Student: The target is a levansucrase from Micromonosporaceae, and the binder is a 69-residue minibinder. What surface does it cover?

Target sequence: MISVDAYLDVVRQRLVADGCAVTEESVGSTSAVVGYRAQTRALTRMHIFTVAAPADRVDEAVLREFVDAVVNLGLARKGQWRGMQSGVIVLPVLVTTTAEAGATALTQKAYRLNLAGFAALAQPAVVDVTAGRVWTFRGTRLWGYAYNSLIKKKYATYLPEPSTALN

Starting binder: NRAAERAVDRYYEGLLDEAEEWFQRRYRAIKKRPDKDTKRRIARLAAAMTRYMARLFRMQEREKRRVRQ

Predicted structure:
């Protein structure tokens, strides 16, 4: 059984391997692994922030609060890229031993930000290392449709199954 | 007025939820009967629905500005 901290170390290594700049930062009330990479997709420079943090117990409220904090991080960083066609994708990840049904259900829907006029997307994920489950969205988003395959590929790359994460 | 702004948000969140649900139903229906034009039809649907959602976002922001005054 992999621990939450060991799983986060695997995520960090995979972010580095994918060419992300990786830092440890305070996000909301928790210390998080922050991976940043920019890629051009659909004629837009997309700034992709993958932010993974530990949590003891994850219910819907905890996940939504973490998503809000990660969105704020991404938007604060976006202000630094004025004058270019660009957008922000944030991939908030909570790694826990206890994922509640409300949180996992939230990961199974296209997440919607209520940010008028912004080219910002958020799609949360939850990893339950005790249950050995990786909860990501595998459906199709309407808002940000052009980025569906990008988001799915990033999560498949960064979030291995807990049972094989050390291999 | 924070209460008025929250009421505007709830109204538009409902409309955006309906648009997402409608898109998902149409997307699944198209995928069940694929043909050589499936990708084009889905892309056109997504573009039209995205324009509708963008309009809802703009209307939401305009209404929030109005109630703040």

Tutor: A patch made mostly of loops. The binder's first helix meets the target's R112 and T140, its second lies against W143, and both reach L142 and Y145. All the structures here are computed, as is every verdict on whether a mutation helps, hurts or leaves binding alone; nothing is measured.

Student: The first round is L16F, in helix 1, where leucine rests against the target's R112. Is the variant predicted to bind more strongly?

Tutor: No, it appears to bind more weakly, and no reliable pose emerges. Perhaps a rigid ring fits beside the arginine less well than leucine does.

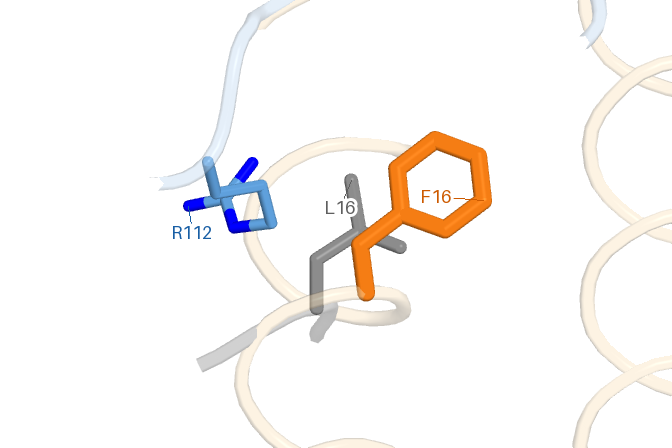
The binder's L16F beside the target's R112, with the old side chain gray, the new one orange and target residues blue. The close-ups each come from a single predicted structure, whose polar contacts are dashed; a bond that most other predictions lack is treated as absent in the text.

Student: Back on the starting design, take E13D, L16F and M53Q together. E13 hydrogen-bonds to the target's R112 through backbone, L16 leans on that arginine, and M53 in helix 2 touches the target's L142 and W143. What happens to predicted affinity?

Tutor: It falls, and the binder's placement is uncertain. Glutamine may suit those greasy neighbors poorly, but L16F was already unfavorable alone, so the other two cannot be judged.

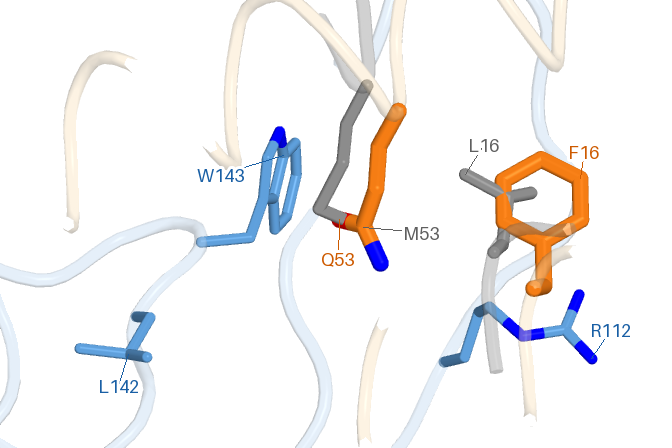
The binder's M53Q and L16F with the target's R112, L142 and W143.

Student: F23 in helix 1 lies against the target's T140, L142 and Y145. Does F23N strengthen modelled binding?

Tutor: No, it stays about the same. Asparagine only grazes L142, and several contacts elsewhere go. But the binder's Q24 and Y27 reach L142 and its E20 forms a salt bridge with R112, which may compensate. We keep F23.

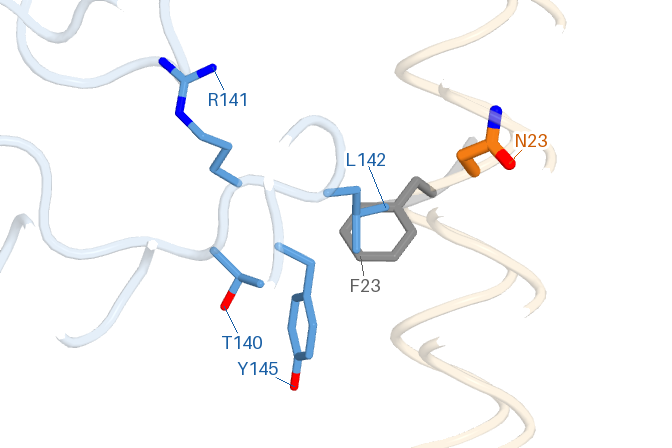
The binder's F23N with the target's T140, R141, L142 and Y145.

Student: E13Q removes the charge from the residue with that backbone hydrogen bond to R112. Is it predicted to retain less affinity than the running best?

Tutor: No, about the same. The pose shifts, Q13 settles against the target's N114, and E20 pairs with R112, while L16 and F23 lose contacts. Gains and losses may cancel, and the starting design stays.

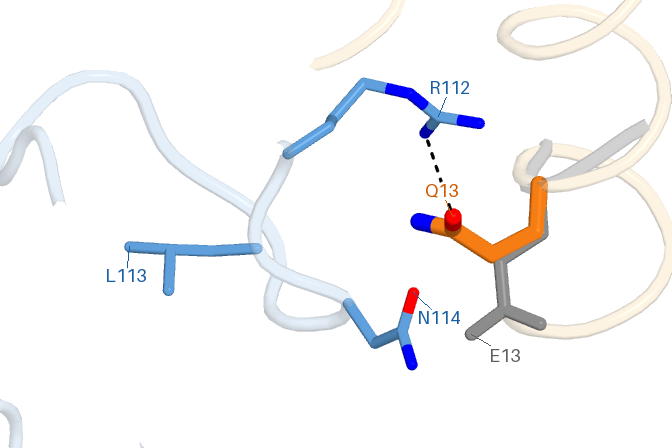
E13Q near the target's R112, L113 and N114, with the old binder overlaid on the new pose.

Student: Y27 in helix 1 both touches and hydrogen-bonds to the target's T140. Is Y27L predicted to bind more strongly?

Tutor: Yes, it appears to, and it becomes the running best. Leucine still lies against T140, so the hydrogen bond seems dispensable. E13 gains contact with N114 while F23 leaves Y145, but these changes don't clearly explain the gain.

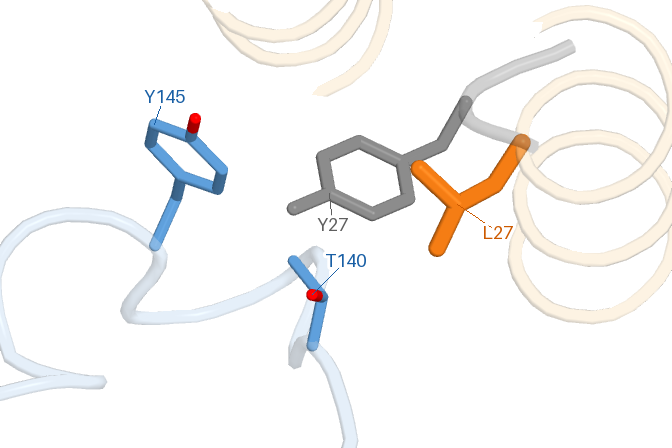
The binder's Y27L with the target's T140 and Y145.

Student: Q24, in the same helix, hydrogen-bonds to the backbone of the target's T140. What happens to computed affinity with Q24M?

Tutor: It falls, so Q24 stays. Methionine cannot make that bond and only brushes T140, and E13 loses its links to R112 and N114. In this setting, new contacts from E20 and F23 apparently don't make up the difference.

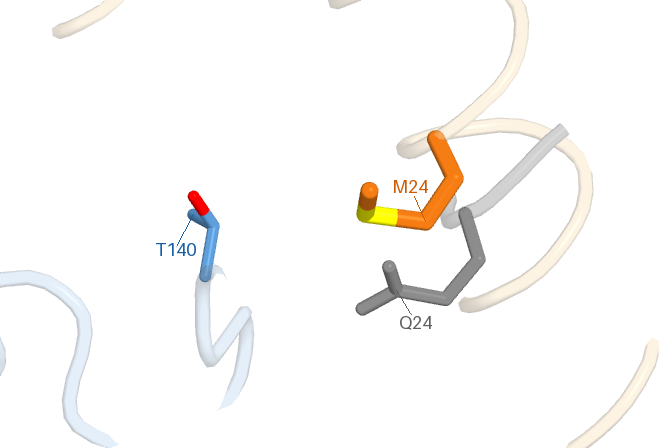
The binder's Q24M beside the target's T140.

Student: In helix 2, I42 touches the target's Y145, T50 its W143, and F57 its G117 and W143. Does combining I42F, T50Y and F57Q strengthen predicted binding?

Tutor: No, it gets much weaker, with no dependable pose. Two added rings could crowd the target's aromatics while F57Q removes a hydrophobic partner, but the effects cannot be separated.

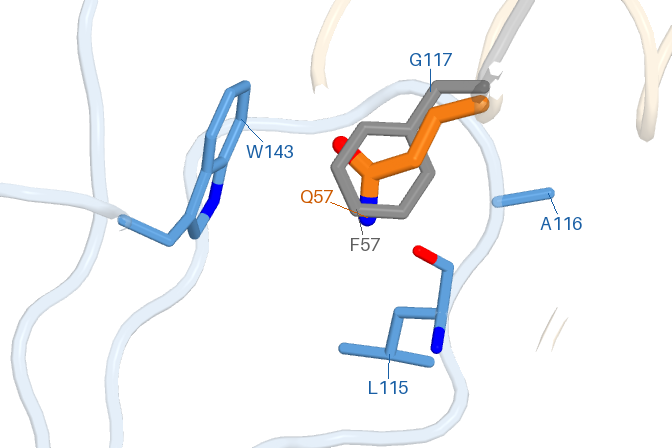
F57Q with the target's L115, A116, G117 and W143, the variant overlaid on the earlier design's pose.

Student: Now D9S, L27T and Q60L. D9 in helix 1 and Q60 in helix 2 skim the target's N114, and L27 rests on T140. Is this variant expected to retain less affinity than the running best?

Tutor: No, it retains about the same and isn't adopted. S9 and L60 make no lasting contact, and T27 hardly reaches T140. The binder's T50 and A54 leave W143, possibly offset by E20 engaging the target's A110 and L142.

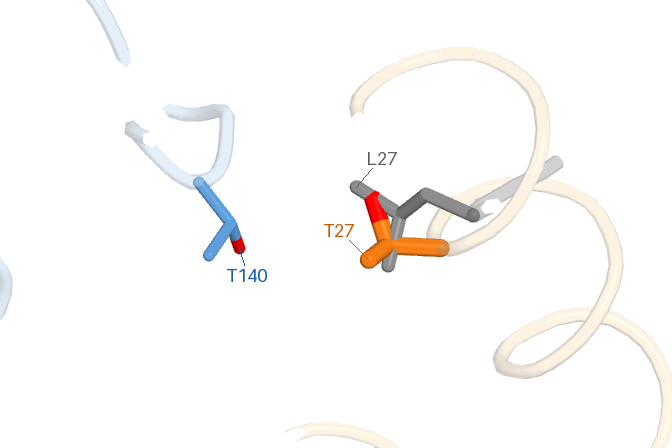
The binder's L27T beside the target's T140.

Student: What about E13D, Q24M and A46V? E13 touches the target's R112 and N114 and has its backbone hydrogen bond, Q24 bonds to T140's backbone, and A46 in helix 2 meets Y145. Is the variant predicted to bind more strongly?

Tutor: Yes, it appears to, and all three are carried forward. D13 keeps the hydrogen bond and adds a salt bridge to R112, as does E20. M24 lies against T140 and V46 against Y145, while F23 trades T140 for Y145. Acids gathering around the arginine could help, though no single mutation can take the credit. Q24M alone was unfavorable, so its company evidently matters.

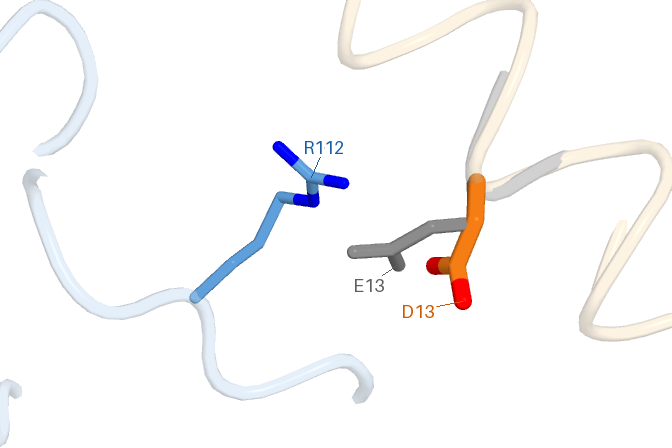
E13D beside the target's R112, with the old binder overlaid on the new pose.

Student: F23 now contacts the target's L142 and Y145. What happens to modelled affinity with F23D?

Tutor: It falls sharply. Aspartate scarcely reaches L142, and M53 loses that leucine too, although M24 picks it up. Neutral asparagine was tolerated in the starting design, so the trouble may be a charge beside hydrophobic residues more than the missing ring.

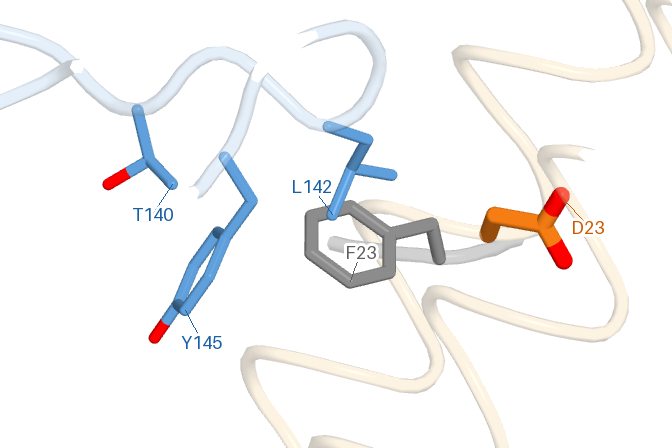
The binder's F23D with the target's T140, L142 and Y145.

Student: R58 in helix 2 has no stable contact with the target. Does R58M strengthen predicted binding?

Tutor: Yes, and it joins the running best. M58 makes no stable contact either, but the binder's E61 now touches the target's L115. Any benefit is presumably indirect, perhaps through how this part of the helix sits.

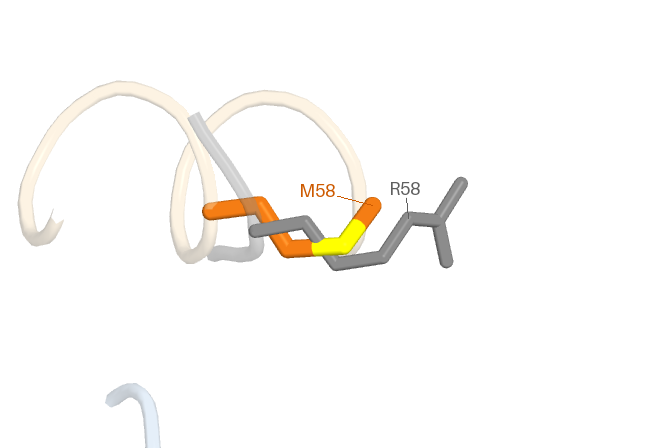
The binder's R58M, with no target residue near enough to be drawn.

Student: Consider M24T, L27S and F57E. M24 lies against the target's T140, L27 grazes T140 and Y145, and F57 touches R112, N114, F118 and W143. Is the variant predicted to retain less affinity than the running best?

Tutor: Yes, far less, and its position on the target is unresolved. A charge replacing a well-surrounded ring is a plausible cause, but two other hydrophobic side chains go with it.

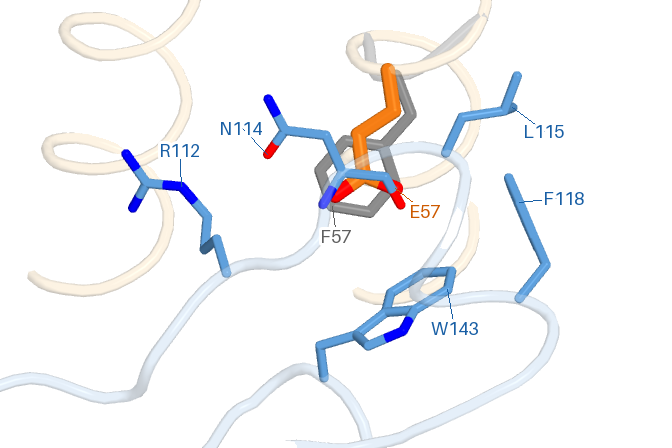
F57E with the target's R112, N114, L115, F118 and W143, the variant overlaid on the earlier design's pose.

Student: The binder's V46 sits against the target's Y145. Is V46M predicted to bind more strongly?

Tutor: No, it appears to bind much more weakly. Methionine reaches both Y145 and L142, but F23 loses both and M53 loses L142. Despite new contacts from M24, L27 and M49, the longer side chain seems to displace useful packing.

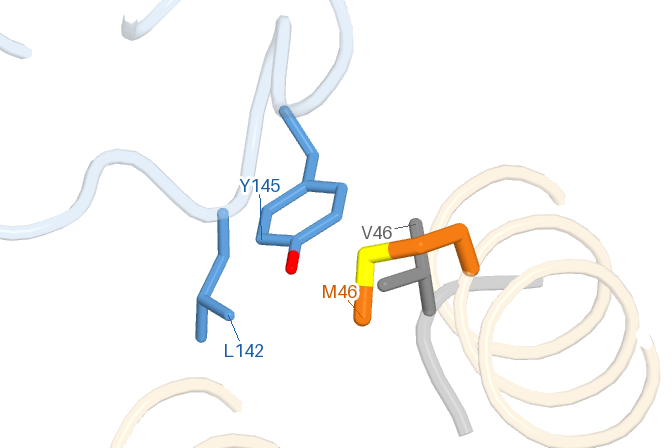
The binder's V46M with the target's L142 and Y145.

Student: D13 holds the target's R112 by a salt bridge and a backbone hydrogen bond. What happens to computed affinity with D13Q?

Tutor: It drops steeply. Glutamine hydrogen-bonds to R112 but cannot pair charges with it, and F57 and E61 lose N114 and L115. Glutamine was harmless in place of E13, which had no salt bridge, so that bridge is probably what is missed here.

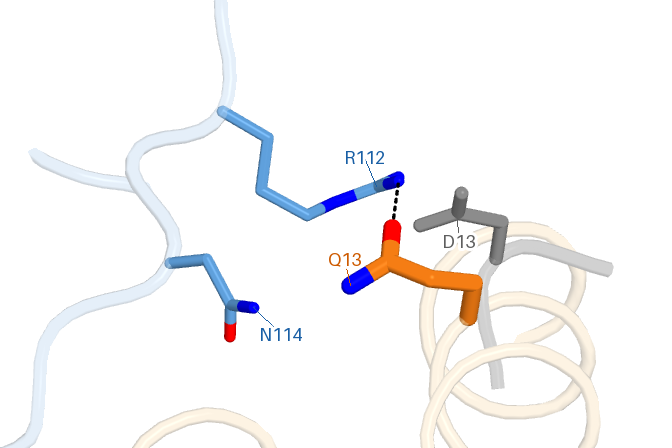
The binder's D13Q with the target's R112 and N114.

Student: V46G removes the side chain that meets the target's Y145. Does it strengthen modelled binding?

Tutor: No, binding gets much weaker, and no trustworthy pose is found. Glycine likely leaves a gap and may loosen the helix. With methionine also unfavorable, this spot seems to suit a compact side chain.

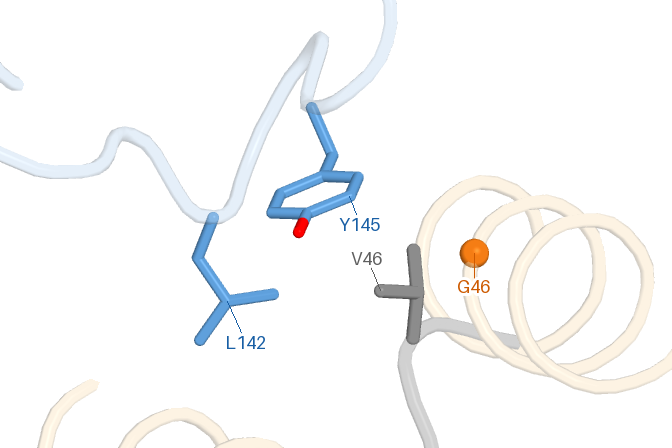
The binder's V46G with the target's L142 and Y145.

Student: D17 in helix 1 forms a salt bridge with the target's R112. Is D17N predicted to retain less affinity than the running best?

Tutor: Yes, it retains less. Asparagine offers R112 a hydrogen bond instead, and F57 loses N114. The shape barely changes, which points to the charge. D17 stays.

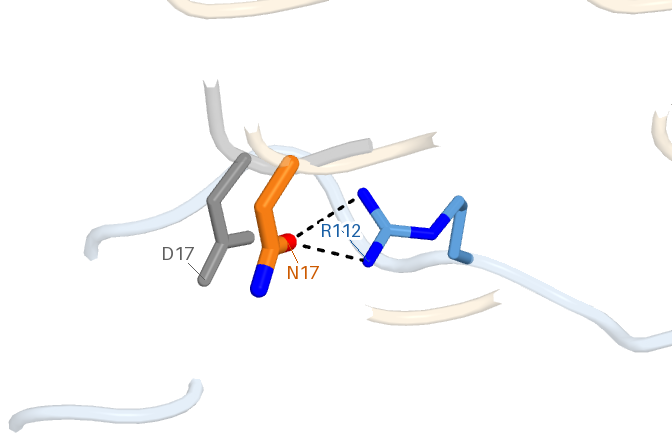
The binder's D17N beside the target's R112.

Student: Which design comes out best overall?

Tutor: The one carrying E13D, Q24M, Y27L, A46V and R58M. It is predicted to bind far better than the start, with a confidently modelled interface.

Final binder: NRAAERAVDRYYDGLLDEAEEWFMRRLRAIKKRPDKDTKRRIARLVAAMTRYMARLFMMQEREKRRVRQ

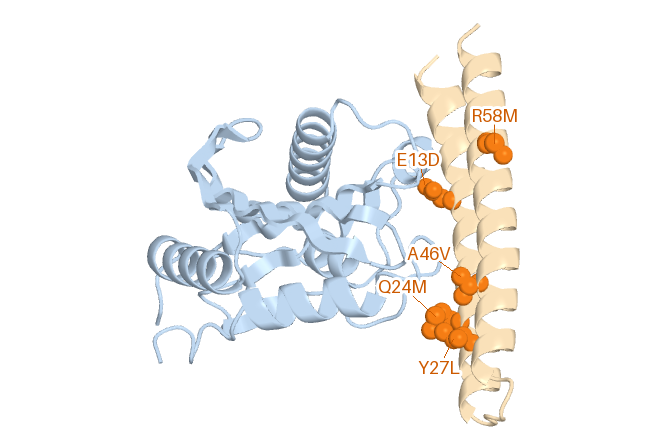
The whole final complex, with the target pale blue, the binder pale orange and side chains that differ from the start as orange spheres.

Student: So what does this target want from a binder?

Tutor: The predictions favor acids around the target's R112, supplied by the binder's D13, D17 and E20, with leucine alongside at 16. They also favor a closely fitted, largely hydrophobic face: F23, I42, V46, M49 and M53 over the target's L142 and Y145, and T50, M53, A54 and F57 over its W143, with F57 also reaching R112, N114 and F118. At the edges, leucine is preferred to tyrosine at 27 and methionine to arginine at 58, while M24 near the target's T140 is supported only alongside D13 and V46.

They argue against swapping D13 or D17 for an amide, a ring at 16, an acid at 23, and either glycine or a long side chain at 46. Polar replacements for F57 also look risky, though they appear only together with other mutations.